The target was a DUF1036 domain-containing protein from Burkholderiales.

Target sequence: MSRLWVPVATLALAQAALAAEQGYDFVACTHAQRTMIEAGSETVAFGVEVWGIVSSSTTKFWEGASTHCAGYIRITQGRPVGKGTCKWLTAGGDSAVGDFEYPASGEPSWTWASGTGALKGIQGSGTFRELFSAKPASEGTSQVCRHDWGRYTTP

Starting minibinder sequence: DDQIRLARRHFRARLRGYKEKNPDIDDDLIDDLVDRMEDAFRDLRKDGFNPGDLIFGFAMRLGPPESADDTEDELEDKVDDYLDDYD

Backbone model:
Amino acid sequence: MSRLWVPVATLALAQAALAAEQGYDFVACTHAQRTMIEAGSETVAFGVEVWGIVSSSTTKFWEGASTHCAGYIRITQGRPVGKGTCKWLTAGGDSAVGDFEYPASGEPSWTWASGTGALKGIQGSGTFRELFSAKPASEGTSQVCRHDWGRYTTP
Amino acid sequence: DDQIRLARRHFRARLRGYKEKNPDIDDDLIDDLVDRMEDAFRDLRKDGFNPGDLIFGFAMRLGPPESADDTEDELEDKVDDYLDDYD
């Protein structure tokens, strides 16, 4: 009933937990195309496809990254809920996939799911907020810049 | 105009959430802010906006009411700041 087991297991977990966290903090500007599903008196619902670019970043790694997303939004009494996924592709050719959520209550969230190259094994999460919008460039579209920030690890 | 009535309903429902959190917010302010959002939508509709776009964008800029503690002035400023994007 031995002291030998606890120290070994603890050291292994502690070593894994020491993987360095990295911050990300950038502005991305996007064009979105909407597919209307419902525009009724109780509910507005639509699918979205999004393309964009990181316009500024606190680190060079994310500068000029592109993004492509798909998801859905449902709005009831002014409250949006929804989910989707995005791929981010860095200027250096590394990529990552993650998920966004507009929950039934609380703030929007982002979760990193998988990656390639320097982003292989990415784990982490963050949030985002809209900074500003433009008048739509054509019917059924939107153009918005958002602040995206959070933390992640890579092995 | 069915689009206008739809949009007003969603704008009002969202704004009432802030008053539920802070009852000192005057009903007259809520009515005025809904009218401002309607006026903006009438103009933006000419440029291809539909009610869903403005309702979604409005919700995203104001944030969830259940975590807000806005005064009247703070709520009015949020709505005005959002609408300024389109002037």

All structures and effects described here were computed, not measured, with each effect drawn from a comparison of predicted interfaces.

The first mutant changed the binder's tyrosine 86 to arginine. From helix 4, the tyrosine had hydrogen-bonded to the target's Ser133 and rested against Ala134 and Lys135. The takeaway was that predicted binding deteriorated relative to the starting design, which remained the parent. The mutant could not be placed reliably, perhaps because a positive charge was unwelcome beside Lys135.

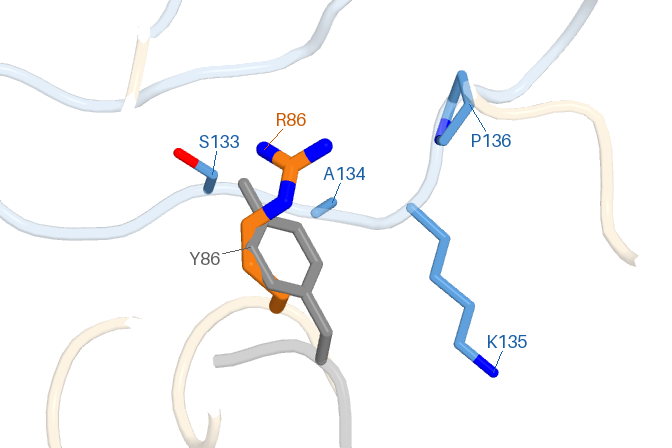
Tyrosine 86 to arginine, overlaid on the parent's pose near target Ser133, Ala134 and Lys135, with the old side chain gray, the new one orange and target residues blue. Throughout, dashed lines are the polar contacts of just the one model drawn; only those that persist from model to model count as bonds in the text.

In helix 3, the binder's Arg61 lay against the target's Glu130 and Leu131 and hydrogen-bonded to the Leu131 backbone. Taken on its own, arginine 61 to aspartate appeared to disfavor predicted binding strongly. No dependable pose emerged. Aspartate was probably too short for the backbone bond and may have been repelled by Glu130.

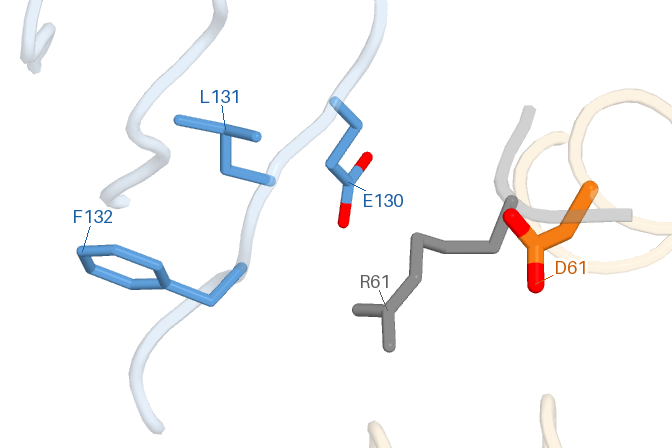
Arginine 61 to aspartate, beside target Glu130, Leu131 and Phe132.

The binder's Asn50, in a loop, only grazed the target's Arg34 and Met36. With asparagine 50 to phenylalanine, engagement was predicted to be preserved, and the parent stayed. The ring reached target Arg34, Met36, Val44 and Phe46, but binder Leu44, Phe56 and Tyr86 lost contact with target Lys135, Phe46 and Ala134, respectively. Gains and losses may have canceled.

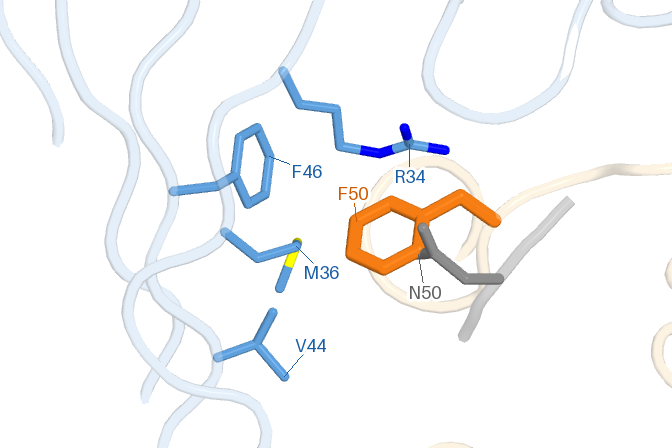
Asparagine 50 to phenylalanine, among target Arg34, Met36, Val44 and Phe46.

The binder's Ala59, in helix 3, sat against the target's Pro80. Alanine 59 to asparagine was evaluated, and the prediction was strongly unfavorable. The binder's placement became uncertain, suggesting that a spot suited to a methyl group could not accommodate a larger, polar amide.

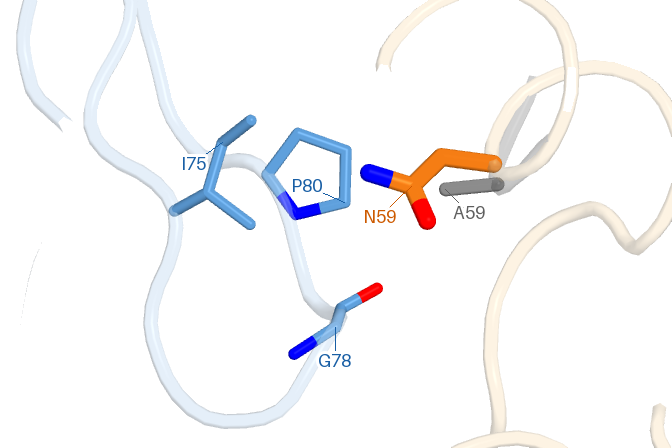
Alanine 59 to asparagine, overlaid on the parent's pose near target Ile75, Gly78 and Pro80.

Arginine 61 to leucine put a nonpolar side chain where the binder had met target Glu130 and the Leu131 backbone. This mutant was flagged as probably far looser than the parent. It had no trustworthy pose. Since leucine is uncharged, repulsion alone could not explain both results here, and arginine's reach and hydrogen bonding likely mattered.

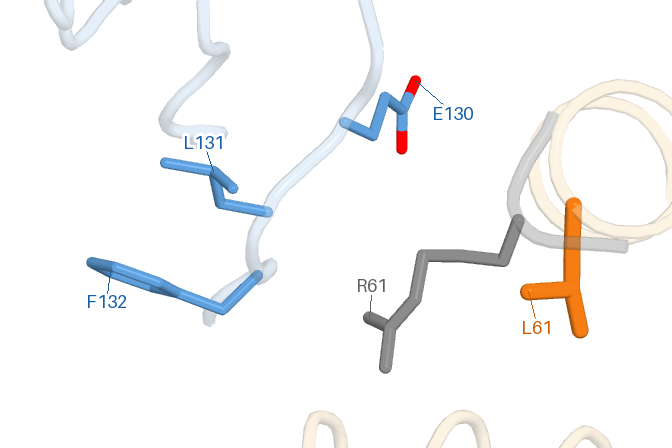
Arginine 61 to leucine, overlaid on the parent's pose beside target Glu130, Leu131 and Phe132.

Isoleucine 55 to valine trimmed a helix 3 side chain that leaned on the target's Ile75. Here, predicted binding deteriorated sharply. The complex was not modelled with confidence, so the cause was unclear, although the missing carbon may have been needed for close hydrophobic contact.

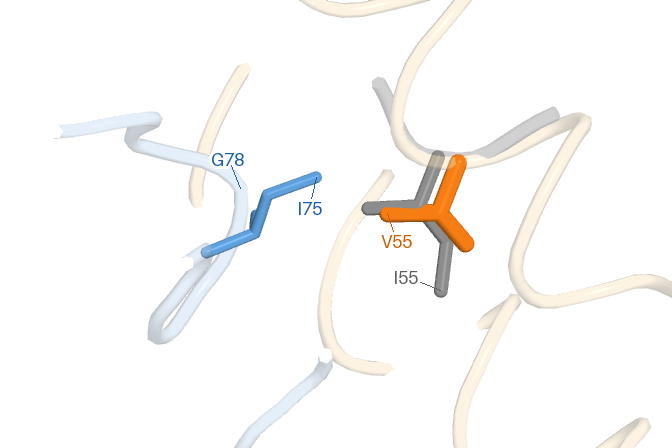
Isoleucine 55 to valine, near target Ile75 and Gly78.

The next mutant combined histidine 10 to valine with tyrosine 86 to phenylalanine. In helix 1, the binder's His10 had touched target Ile75, Thr76 and Gly78 and hydrogen-bonded to the Gly78 backbone, while its Tyr86 had bonded to target Ser133. Taken together, the mutations appeared to disfavor predicted binding heavily. No reliable pose was found. Both removed hydrogen-bonding groups, and their effects could not be separated.

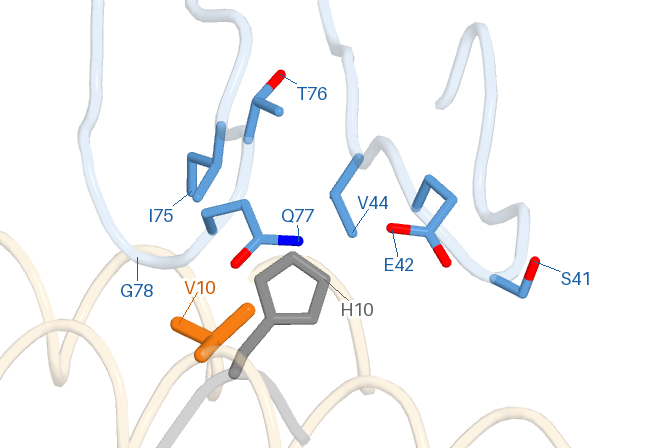
Histidine 10 to valine, near target Ser41, Val44, Ile75, Thr76 and Gly78.

Glycine 52 to isoleucine was then paired with tyrosine 86 to phenylalanine. The binder's Gly52, in helix 3, had scarcely reached target Val44 and Ile75, and its Tyr86 lay along target Ser133, Ala134 and Lys135. With both mutations, engagement was predicted to be enhanced, and this mutant became the parent.

Ile52 met target Arg34, Met36 and Val44, while Phe86 gave up the Ser133 hydrogen bond but stayed against Ala134 and Lys135. Binder Asp53 also gained contact with target Pro136. Filling the space beside the glycine plausibly helped, though neither mutation was tested alone. The tolerance of Phe86 here cast suspicion on Val10 in the preceding mutant.

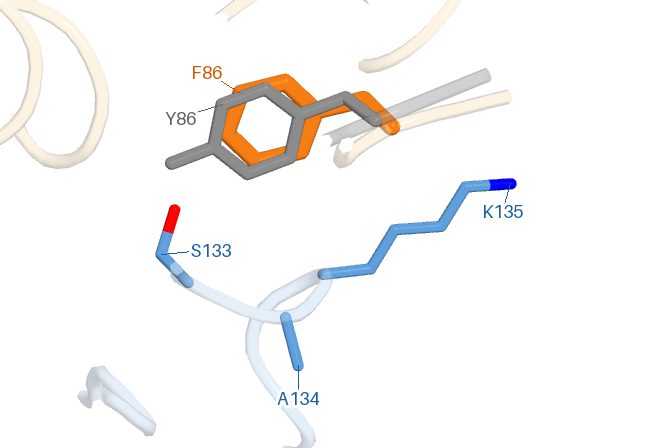
Tyrosine 86 to phenylalanine, beside target Ser133, Ala134 and Lys135.

Isoleucine 52 to valine shortened the binder side chain now resting on target Arg34, Met36 and Val44. On evaluation, the predicted effect was neutral, and Ile52 was kept. Valine held those contacts and added target Phe46, while elsewhere binder Phe86 gained target Ser133 and binder Arg61 lost Glu130. Either compact, branched side chain seemed to suit this site.

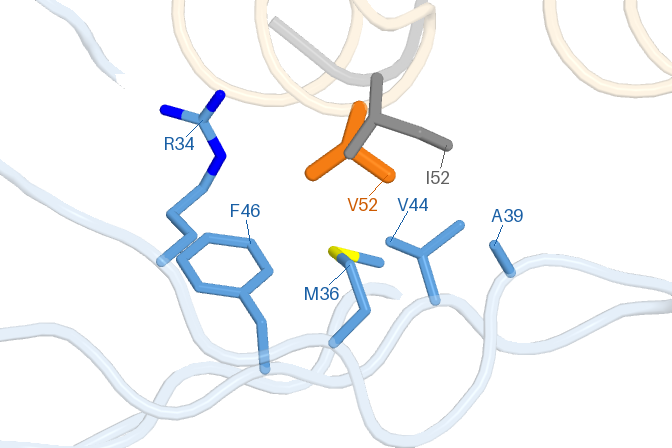
Isoleucine 52 to valine, among target Arg34, Met36, Val44 and Phe46.

The binder's Leu6, in helix 1, touched target Gly40, Ser41 and Val44. Leucine 6 to isoleucine was flagged as probably tighter than the parent and was carried forward. Isoleucine kept only Gly40 and Ser41, but binder His10 gained hydrogen bonds to the backbone of both. His10 also left target Thr76, binder Ile52 left Arg34, and binder Arg14 lost its bond to the Gly78 backbone. The benefit may have come indirectly, from reseating helix 1 against the target loop.

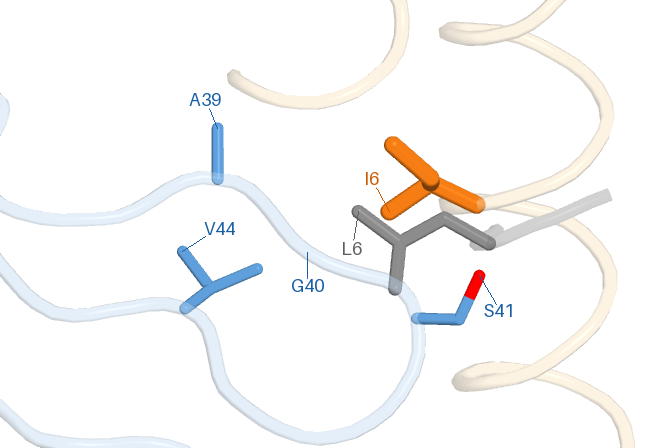
Leucine 6 to isoleucine, near target Gly40, Ser41 and Val44.

Phenylalanine 56 to glutamate placed a charge in helix 3, where the binder's ring had contacted target Phe46, Ile73, Ile75, Pro80 and Tyr102. The takeaway was that predicted binding improved, making this mutant the parent. Glu56 retained Phe46 and Ile73 and formed a salt bridge with target Arg34, while binder Arg14 regained its bond to Gly78. Pairing with the arginine at the edge of this hydrophobic patch apparently outweighed the lost ring contacts.

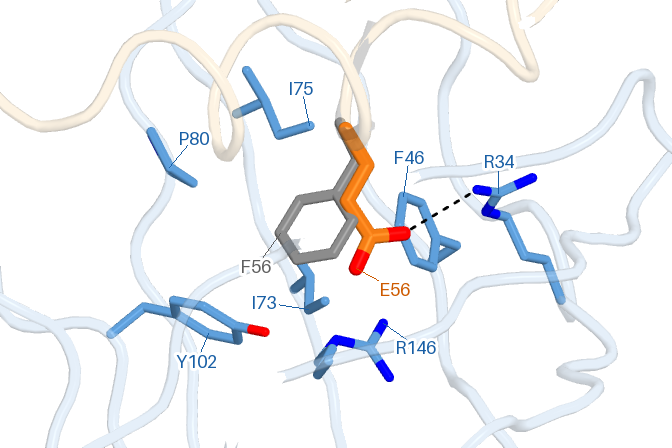
Phenylalanine 56 to glutamate, among target Arg34, Phe46, Ile73, Ile75, Pro80 and Tyr102.

Glutamate 56 to leucine altered the same binder position, which now paired with target Arg34 and touched Phe46 and Ile73. By itself, the mutation appeared to disfavor predicted binding, and Glu56 stayed. Leucine contacted target Ile73, Pro80 and Tyr102 but could not form the salt bridge, and binder Asn50 lost a hydrogen bond to target Glu139. That glutamate outranked both hydrophobic residues suggested that its charge was the useful feature.

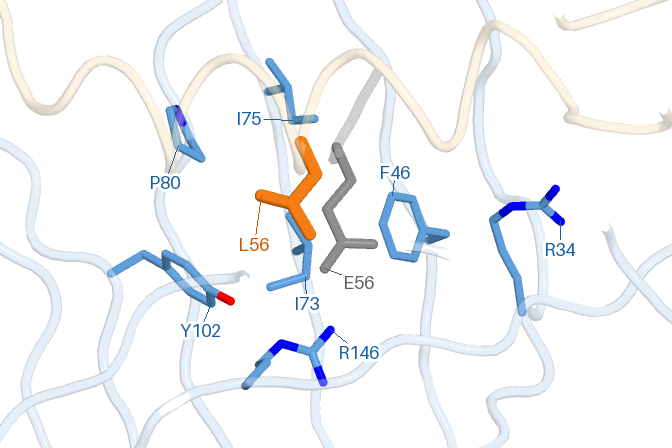
Glutamate 56 to leucine, among target Arg34, Phe46, Ile73, Pro80 and Tyr102.

In this parent, the binder's Ile52 rested on target Ala39 and Val44. With isoleucine 52 to methionine, engagement was expected to be severely impaired. Methionine kept only Val44, binder Asp53 lost a backbone hydrogen bond with target Arg34, and binder Leu54 left target Pro136. A long, flexible chain probably fitted less well than isoleucine or valine and disturbed its neighbors.

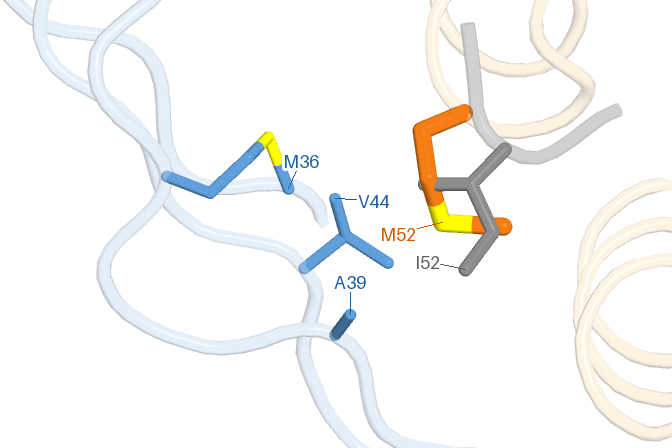
Isoleucine 52 to methionine, near target Met36, Ala39 and Val44.

Alanine 13 to proline was combined with arginine 61 to phenylalanine. The binder's Ala13, in helix 1, touched target Gln77, and its Arg61 by now formed a salt bridge with target Glu130 alongside the Leu131 backbone bond. The pair was evaluated, and the computed verdict was strongly unfavorable. Pro13 still touched Gln77, but Phe61 merely brushed Glu130 and Leu131, and binder Arg5 and His10 lost interactions with target Ser41. Proline may have distorted helix 1 and phenylalanine could not replace arginine's polar bonds, but neither could be blamed alone.

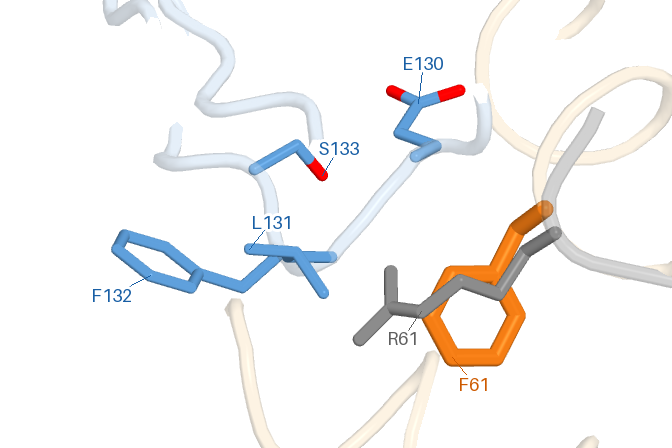
Arginine 61 to phenylalanine, beside target Glu130, Leu131 and Phe132.

Arginine 61 to asparagine offered a neutral, polar side chain in place of the binder's link to target Glu130 and Leu131. It was flagged as probably much looser than the parent. Asn61 made no lasting contact with the target, and binder Asn50 lost its bond to target Glu139. Polarity was apparently insufficient without arginine's length and positive charge.

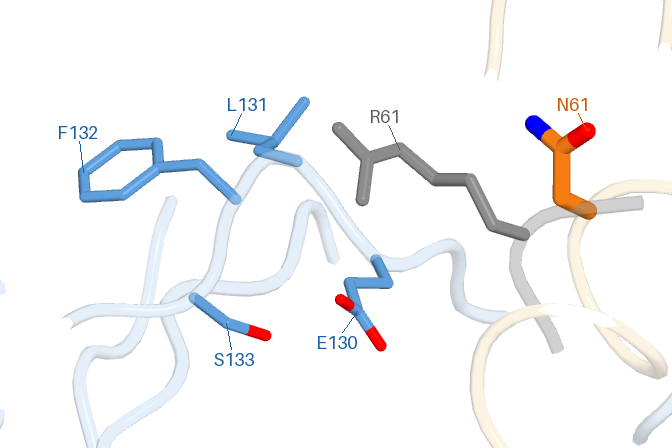
Arginine 61 to asparagine, beside target Glu130, Leu131 and Phe132.

The binder's Glu66, in a loop, touched target Ser105 and hydrogen-bonded to the Gly106 backbone. For glutamate 66 to leucine, predicted binding held steady, and the parent was retained. Leucine lost the hydrogen bond but lay against target Gly106 and Glu107, suggesting that this site accepted either kind of contact.

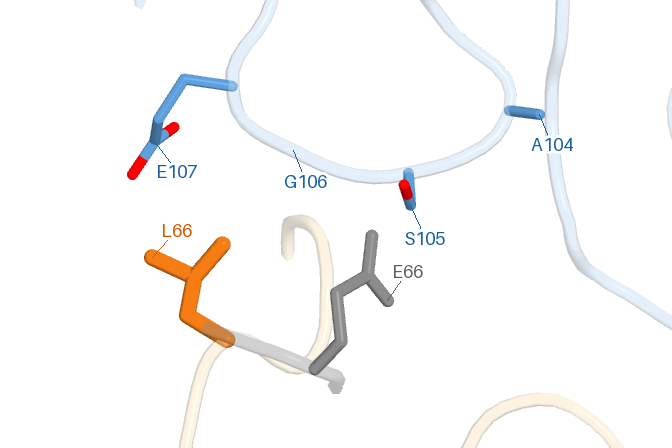
Glutamate 66 to leucine, near target Ser105, Gly106 and Glu107.

The best design overall carried leucine 6 to isoleucine, glycine 52 to isoleucine, phenylalanine 56 to glutamate and tyrosine 86 to phenylalanine. Its interface was modelled with confidence, and its predicted binding was far better than that of the starting design.

Final sequence: DDQIRIARRHFRARLRGYKEKNPDIDDDLIDDLVDRMEDAFRDLRKDGFNPIDLIEGFAMRLGPPESADDTEDELEDKVDDYLDDFD

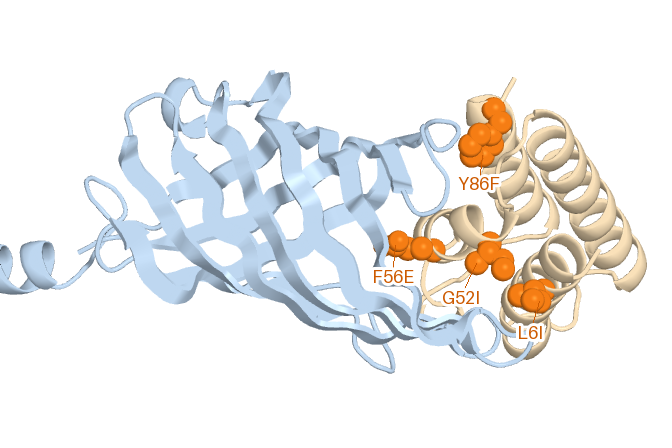
The final complex, with the target pale blue, the binder pale orange and the side chains that differ from the start as orange spheres.

The predictions favored a binder anchored by helix 3, with oppositely charged partners for the target's Arg34 and Glu130. Binder Glu56 and Asp53 paired with Arg34, while Arg61, for which no tested substitute served, reached Glu130 and the Leu131 backbone. Nearby, the target preferred closely fitted nonpolar side chains: isoleucine or valine at binder position 52 against its Val44, isoleucine at 55 against its Ile75, and alanine at 59 against its Pro80.

On the flanks, the predictions favored binder Ile6 with a hydrogen-bonding His10 at the target's Gly40 and Ser41 loop, and an aromatic ring at binder position 86 beside target Ala134 and Lys135. Binder positions 50 and 66 tolerated the hydrophobic replacements tried, without clear gain. The changes to avoid were methionine at 52, valine at 55, a hydrophobic residue in place of Glu56, asparagine at 59, loss of Arg61 and arginine at 86, with valine at 10 and proline at 13 suspect but never tested alone.